Substitutions in a minibinder against a pearl oyster C1q domain protein

The target is a C1q domain-containing protein from the pearl oyster Pinctada imbricata, and the sequence used here may represent a single domain of it. The site is made almost entirely of loops, which the 92-residue minibinder meets with its fourth and fifth helices.

Target sequence: MLISISEGNRTIAFTVSTSIILRNYNNKIIKYDKVLTNKGSAYNTNTGIFTCPTTGTYVFTWSTMSGVYSNICDATIYHNGNGLLLSSSNEGGGSYEEVASNTLVLTMAVGDRVWIQTGTGTFCNGYPWTGFSGWKI

Starting binder sequence: SEELIKALEAILKSDILDKMSEKEAIAFIKILLDAQKEVIADDSISNKTKDKILRLMNAIIHMLEKKNPNNKEIAKLHDEFMKKRGKFVLQQ

Modelled complex:
């Protein structure tokens, strides 16, 4: 197998974060507006949606960090409207933030959409604490 | 600075934060932002101790924001605190 050769060699890779803390941001798509990398331009900062530009297997990872004193940042990765995995940061009353992350690997077709959406998001820390990344294998 | 840690812990255990007016909360957070700058710059304080001090300051700011959830100035100051705290963590 030719690991180093790809047809039309198009790097698809992104890492994004939010420039501010999200407060009381419940049941909403996280629009990561701070771009560290967006090769192939498949992540859209205005919508918060990654749109698959070429069929293949993709890796996505995202993290959350809650505030303290009973603050929550729960965020689910969605593929075409279906929630698949949850990253849950739930600080139950202490003075230390909770950090969580998760990873999804899946085969995608052109036009498939992936995004991160909060469930309960009373306090979701942003850059440099948390982010959302994806890349094509 | 063990003395600063004890003072911050005493503030958190007391009811003083619950009794602060909105204007007093803003003024106190600004004092904490100034103190944050000095703590980060103080080479005599270990990074572990700096992190503990900044965590305690953040806990105070969180309580003040929770008490004043619609105050945009407090939210802005908290964002500013976390950005500077994050920069310190990145530089370790």
């Amino acid at each position: 197998m030719l690991i180093s050769i790809s047809e039309g060699n198009r790097t698809i890779a992104f890492t994004v974060s939010t420039s501010i803390i999200l407060r009381n941001y419940n049941n909403k798509i996280i629009k990561y507006d701070k771009v560290l990398t967006n090769k192939g331009s498949a992540y859209n900062t205005n919508t918060g949606i990654f749109t698959c530009p070429t069929t293949g297997t993709y890796v996505f990872t995202w993290s959350t960090m809650s505030g303290v004193y009973s603050n929550i940042c729960d965020a689910t990765i969605y593929h075409n409207g279906n929630g698949l995995l949850l990253s849950s940061s739930n600080e139950g009353g202490g003075s230390y933030e909770e950090v969580a992350s998760n990873t999804l690997v899946l085969t995608m077709a052109v036009g498939d959409r992936v995004w991160i959406q909060t469930g309960t998001g009373t306090f979701c820390n942003g850059y440099p604490w948390t982010g959302f990344s994806g890349w094509k294998i | 600075s063990e003395e600063l840690i004890k003072a911050l812990e005493a503030i958190l255990k007391s009811d003083i934060l619950d009794k602060m007016s909105e204007k007093e909360a803003i003024a106190f957070i600004k004092i904490l932002l100034d103190a944050q700058k000095e703590v980060i710059a103080d080479d005599s304080i270990s990074n572990k101790t700096k992190d503990k001090i900044l965590r305690l300051m953040n806990a105070i700011i969180h309580m003040l924001e929770k008490k004043n959830p619609n105050n945009k100035e407090i939210a802005k100051l908290h964002d500013e605190f976390m950005k500077k705290r994050g920069k310190f963590v990145l530089q370790q």

On the target, the site includes the aromatic residues Tyr69, Tyr96, Phe123, Tyr127 and Trp129, the nonpolar Ile21, Val68 and Pro128, and the charged Arg23 and Glu97. All structures and outcomes below are model predictions, untested by experiment. Each design is compared with the baseline, the best design up to that point, which is initially the starting sequence. Substituted residues always belong to the binder.

Design 1. Ala75 to Asp changes a helix 5 residue that rests against the target's Arg23 and hydrogen-bonds to it through the backbone. With this substitution, the binder is predicted to end up binding far worse, and the baseline stands. The model finds no reliable placement for the binder, so the contacts cannot explain the loss. An acid beside an arginine looks attractive, but one possibility is that the short aspartate holds its charge too near the backbone and the binder's other acidic groups.

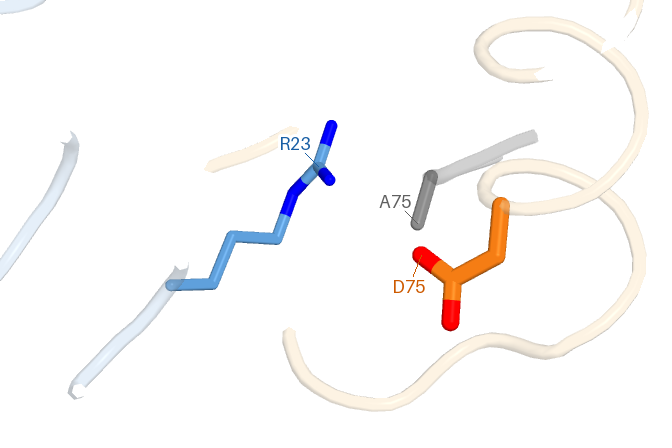
Ala75 to Asp beside the target's Arg23, with the variant laid onto the earlier pose, the old side chain gray, the new one orange and the target's residues blue. In every panel, a dashed line is a polar contact in that particular model; the description keeps to bonds found in a majority of the models.

Design 2. Ala75 to Gln is combined with Met82 to Gln, also in helix 5, where the methionine lies against the target's Ile21 and Trp129. Introduced into the baseline, the pair produces no net change in predicted binding and is not retained. Gln75 preserves the contacts with Arg23. Gln82 still reaches Ile21 but trades Trp129 for a hydrogen bond to the target's Asn125, while the binder's His62 loses its hydrogen bond to the backbone of the target's Val68. Either both substitutions are tolerated or their effects cancel.

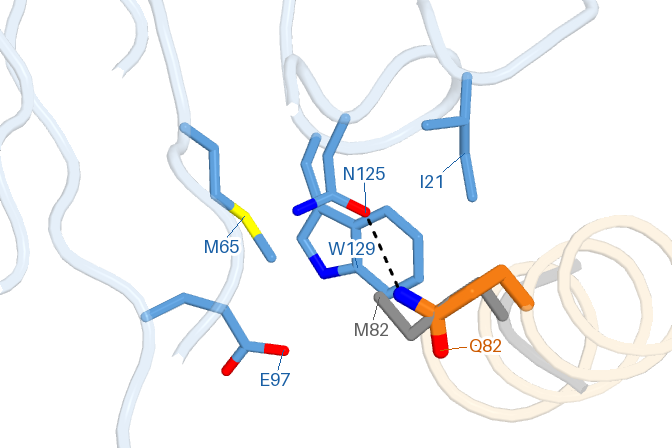
Met82 to Gln, shown with the target's Ile21, Met65, Glu97, Asn125 and Trp129.

Design 3. Leu90 to Val shortens a side chain near the end of helix 5 that touches the target's Pro128. It probably makes no difference to modelled binding, and leucine stays. Valine maintains the contact, which suggests that the proline ring can be met by nonpolar side chains of more than one size.

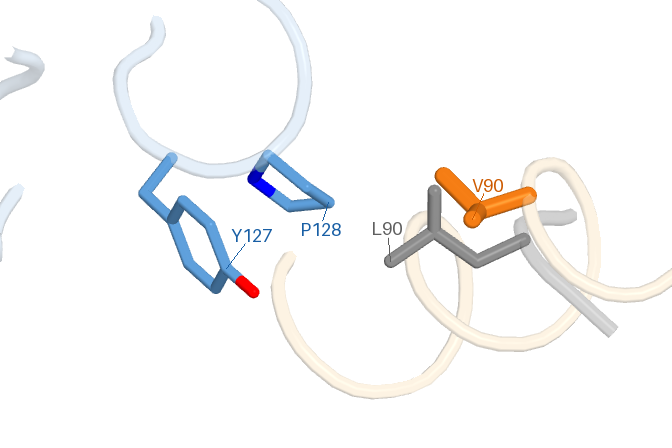
Leu90 to Val, shown with the target's Tyr127 and Pro128.

Design 4. Ala75 to Gln, next to the target's Arg23, is now paired with Lys83 to Glu, at a helix 5 position with no steady target contact. This variant is expected to gain affinity, and it becomes the baseline. Gln75 keeps the backbone hydrogen bond and the packing with Arg23, while Glu83 only grazes the target's Tyr127 and Pro128. These contacts do little to explain the gain. The charge reversal may improve the electrostatics, but neither substitution is tested alone, so the credit belongs to the pair.

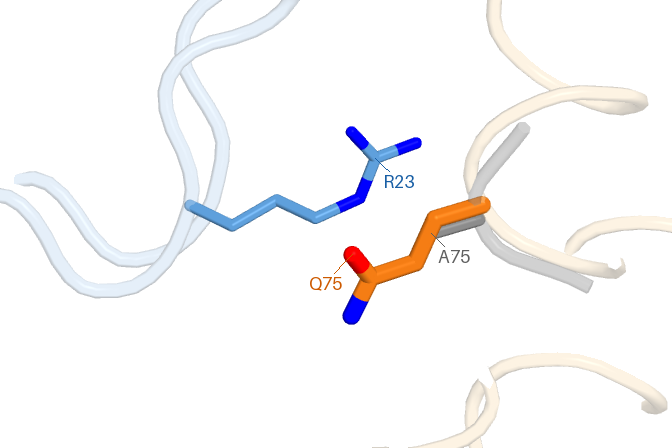
Ala75 to Gln, shown with the target's Arg23.

Design 5. His62 to Met replaces a helix 4 residue that sits against the target's Gly67, Val68, Tyr69 and Phe123 and hydrogen-bonds to the Val68 backbone. The binder ends up binding better in the prediction, and Met62 is carried forward. Methionine gives up the hydrogen bond but retains the same packing partners, and the binder's Lys66 now also lies against Tyr69. A flexible, nonpolar chain plausibly fits this largely hydrophobic patch better than a polar ring, and it costs less to remove from water.

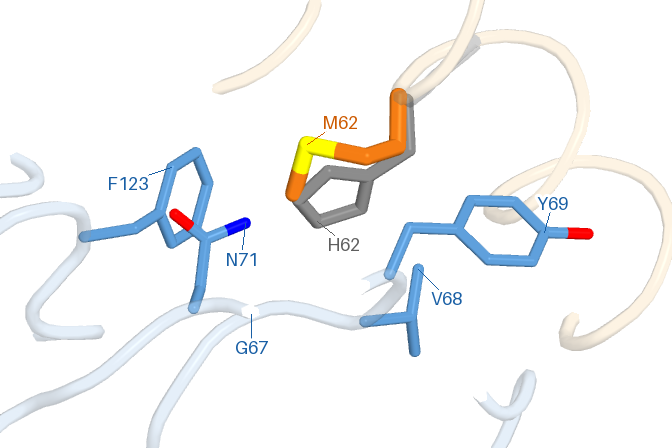
His62 to Met, shown with the target's Gly67, Val68, Tyr69, Asn71 and Phe123.

Design 6. Asn58 to Leu, in helix 4, is made together with Met82 to Val. Asn58 hydrogen-bonds to the target's Glu97, and in this baseline Met82 adds a backbone hydrogen bond with Trp129 to its packing against Ile21 and Trp129. Together the substitutions produce a large loss in predicted binding and are discarded. Leucine cannot hydrogen-bond through its side chain and scarcely reaches Glu97, while the shorter valine keeps Ile21 but loses Trp129. Either loss could account for the result.

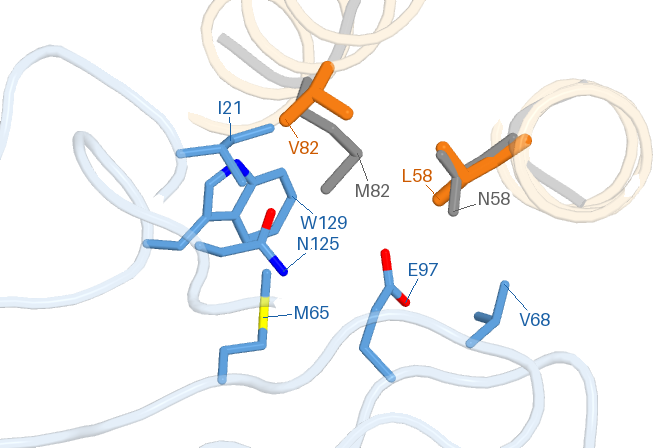
Met82 to Val and Asn58 to Leu, shown with the target's Ile21, Val68, Glu97, Asn125 and Trp129.

Design 7. Glu65 to Leu, in helix 4, and Asp79 to Gln, in helix 5, replace the acids that form salt bridges with the target's Arg23; Asp79 also touches Ile21. The combination probably impairs modelled binding severely, and it is set aside. Leu65 makes only glancing contact with Arg23 and Phe123, while Gln79 meets the target's Ile20 and hydrogen-bonds to the Ile21 backbone. The binder's Ala59 and Lys66 also lose their contacts with Tyr69. Charge pairing around Arg23 thus appears to help seat the whole binder, although the share of each acid is unknown.

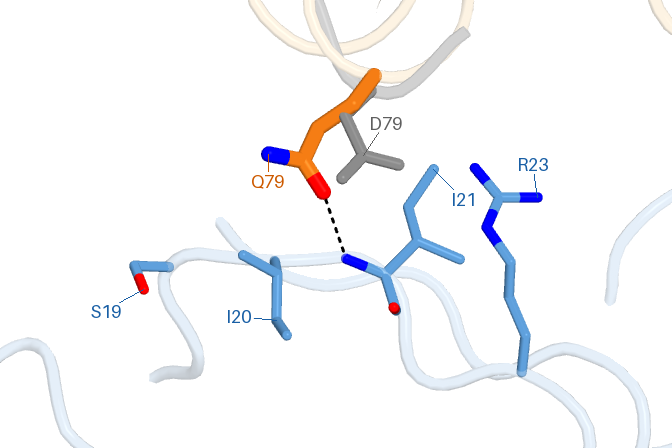
Asp79 to Gln, shown with the target's Ser19, Ile20, Ile21 and Arg23.

Design 8. Lys87 to Arg alters a helix 5 residue that brushes the target's Tyr127 and Pro128. The variant is expected to keep the affinity of the baseline, and lysine remains. Arginine brings its positive charge close to the target's Lys34, an unfavorable pairing that seems to cost little, perhaps because water screens charges at the edge of the interface.

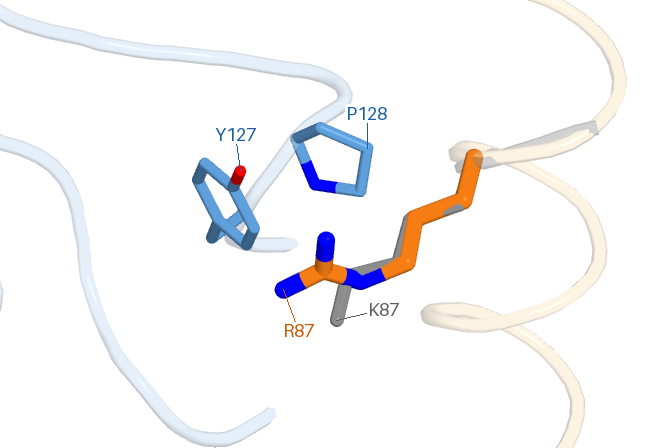
Lys87 to Arg, shown with the target's Tyr127 and Pro128.

Design 9. Met82 to Phe puts an aromatic ring at the position that contacts the target's Ile21 and Trp129. Here the binder is predicted to end up binding far worse, so methionine stays. Phe82 retains the old contacts, including the backbone hydrogen bond, and adds the target's Glu97 and Asn125, but the binder's Lys66 no longer lies against Tyr69. The rigid ring may crowd these polar neighbors and shift the binder. Touching more of the target need not mean fitting it better.

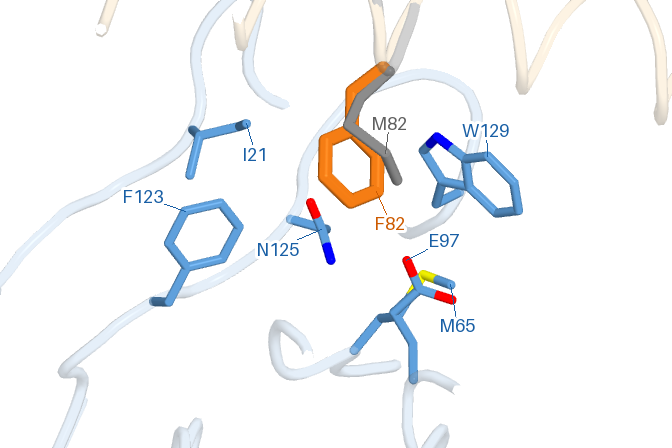
Met82 to Phe, shown with the target's Ile21, Met65, Glu97, Phe123, Asn125 and Trp129.

Design 10. Gly86 to Ala adds a methyl group where helix 5 lightly touches the target's Pro128 and Trp129. Introduced into the baseline, it produces a loss in predicted binding and is not kept. Ala86 presses against both residues, and the binder's Leu90 gains contact with Tyr127. However, Met82 loses its backbone hydrogen bond to Trp129, Asp79 its contact with Ile21, and Lys66 its packing against Tyr69. Although alanine usually suits a helix better, glycine probably permits a closer approach here.

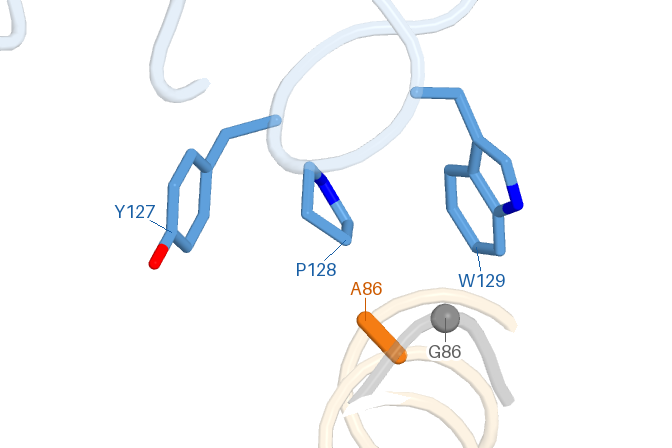
Gly86 to Ala, shown with the target's Tyr127, Pro128 and Trp129.

Design 11. Ala59 to Ile, in helix 4, accompanies Asp79 to Tyr. Ala59 rests on the target's Tyr69, while Asp79 touches Ile21 and pairs with Arg23. These substitutions probably weaken modelled binding greatly, and the baseline is unchanged. Ile59 meets the target's Ser95 instead of Tyr69, and Tyr79 lies along Ser19, Ile20 and Ile21 without the salt bridge. The binder's Met62 loses Tyr69, and Met82 loses Ile21. Added bulk and lost charge may both contribute.

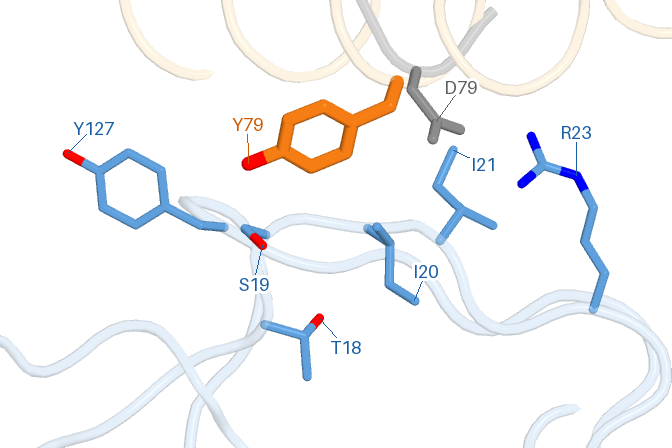
Asp79 to Tyr, shown with the target's Thr18, Ser19, Ile20, Ile21, Arg23 and Tyr127.

Design 12. Ala59 to Val, facing the target's Tyr69, is combined with Met82 to Ala, facing Ile21 and Trp129. The variant is expected to lose affinity and is dropped. Like isoleucine, Val59 contacts Ser95 instead of Tyr69, and Met62 again loses Tyr69, hinting that branching at the beta carbon fits poorly here. Ala82 keeps the backbone hydrogen bond to Trp129 but none of methionine's packing. A new hydrogen bond from the binder's Lys66 to the backbone of the target's Ser70 apparently does not compensate.

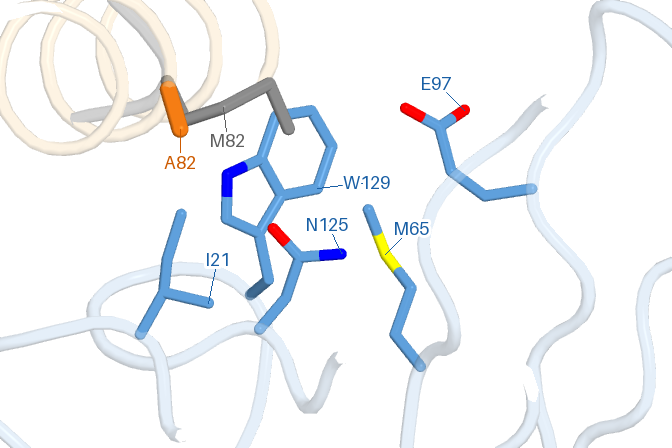
Met82 to Ala, shown with the target's Ile21, Met65, Glu97, Asn125 and Trp129.

Design 13. Glu83 to Arg and Arg85 to Thr both fall in helix 5. Glu83 now lies against the target's Tyr127, and Arg85 forms a salt bridge with Glu97 while resting on Trp129. With this pair, the binder ends up binding worse in the prediction, and neither substitution is retained. Thr85 still touches Trp129 but cannot pair with Glu97, and Arg83 only skims Tyr127 and Pro128. The missing salt bridge is a plausible cause, though the return of positive charge at position 83 may also matter.

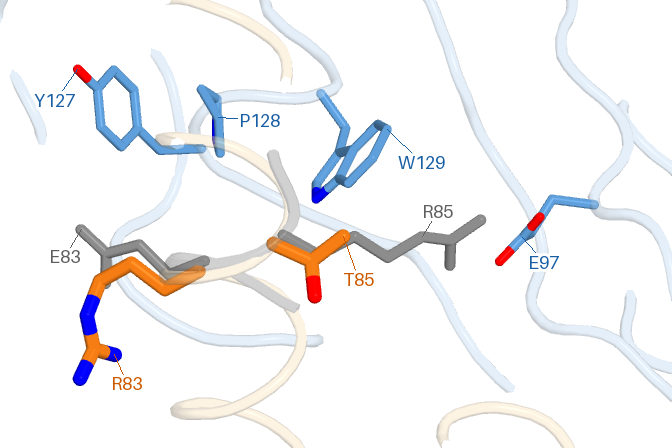
Arg85 to Thr and Glu83 to Arg, shown with the target's Glu97, Tyr127, Pro128 and Trp129.

Design 14. Glu65 to Arg reverses the charge of a salt-bridge partner of the target's Arg23, and Lys87 to Tyr changes a residue in marginal contact with Tyr127 and Pro128. Introduced into the baseline, they produce a large loss in predicted binding and are discarded. The binder's position becomes too uncertain for contacts to be read. Repulsion between Arg65 and the target's Arg23 is a reasonable inference, but an effect of the tyrosine cannot be excluded.

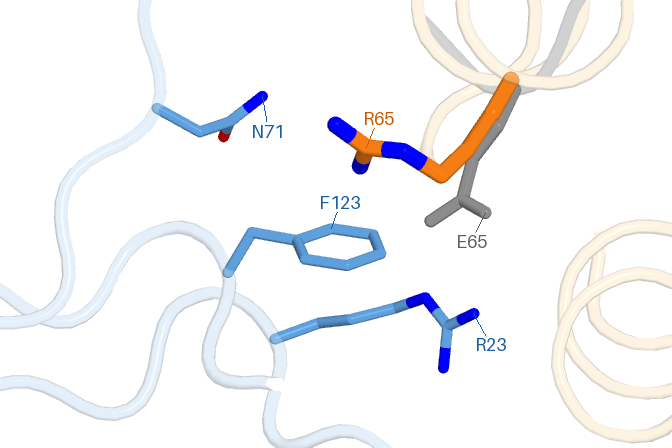
Glu65 to Arg, shown with the target's Arg23, Asn71 and Phe123.

Design 15. Glu65 to Lys and Arg85 to Ile replace residues that pair with the target's Arg23 and Glu97, respectively. The combination probably impairs modelled binding severely, and the baseline stands. Again the model gives no dependable arrangement of the complex. Lysine would face a like charge and isoleucine cannot form a salt bridge, so charge matching is presumably lost at both places.

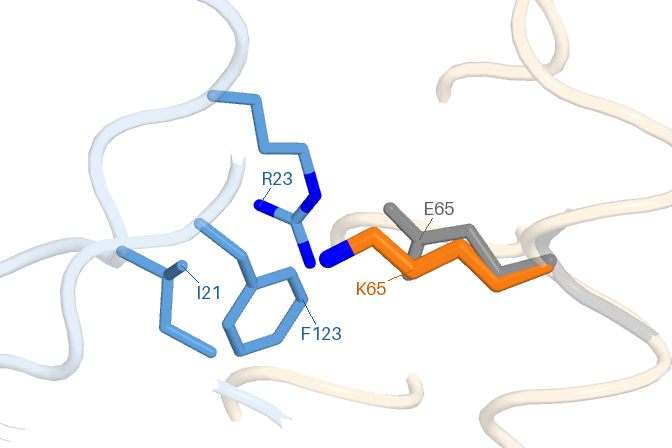
Glu65 to Lys, with the variant laid onto the earlier pose, shown with the target's Ile21, Arg23 and Phe123.

Design 16. Ala59 to Asn is paired with Leu90 to Ile. Ala59 rests on the target's Tyr69, and in this baseline Leu90 makes only slight contact with Pro128. The variant is expected to gain affinity, and both substitutions are carried forward. Asn59, which is unbranched at the beta carbon, stays against Tyr69, while Ile90 sits more firmly on Pro128. A closer fit at either place could explain the gain, and the two effects are not separated.

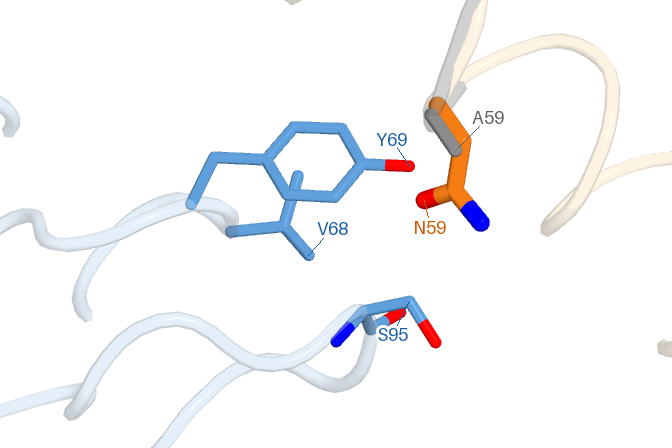
Ala59 to Asn, shown with the target's Val68, Tyr69 and Ser95.

Design 16 is the best overall. It has a confidently modelled interface and is predicted to bind far better than the starting design, from which it differs by Ala59 to Asn, His62 to Met, Ala75 to Gln, Lys83 to Glu and Leu90 to Ile.

Final binder sequence: SEELIKALEAILKSDILDKMSEKEAIAFIKILLDAQKEVIADDSISNKTKDKILRLMNNIIMMLEKKNPNNKEIQKLHDEFMEKRGKFVIQQ

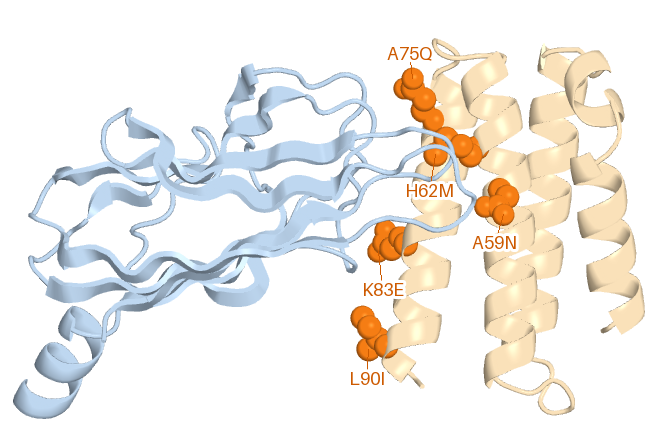
The final complex, with the target pale blue, the binder pale orange and the side chains that differ from the start shown as orange spheres.

For this target, the predictions favor matched charges. Glu65 and Asp79 of the binder pair with the target's Arg23, while Arg85 and Asn58 engage its Glu97. Every design that replaces one of these residues fares worse, although each also carries a second substitution. Position 75, beside Arg23, accepts alanine or glutamine but not aspartate.

They also favor flexible side chains against the nonpolar patches. Methionine at binder position 62 suits the surface from the target's Gly67 to Tyr69 together with Phe123, and it is the only gain traced to a single substitution. The binder's Asn59, Met63 and Lys66 also meet Tyr69. Position 82 appears to need a long, unbranched chain reaching Ile21 and preferably Trp129, with methionine retained and glutamine apparently tolerated. Position 86 is best left as glycine. Toward the end of helix 5, Glu83 lies against Tyr127, position 87 takes lysine or arginine, and position 90 takes an aliphatic residue against Pro128. The binder's Arg55 and His78 contact Tyr96 and Phe123, respectively, but are never varied.

The predictions argue against neutralizing or reversing the charges that face Arg23 and Glu97, against an aromatic ring at position 82 or added bulk at 86, and, less firmly, against short side chains at 82 and beta-branched ones at 59. A new contact is of doubtful value when it displaces those already in place.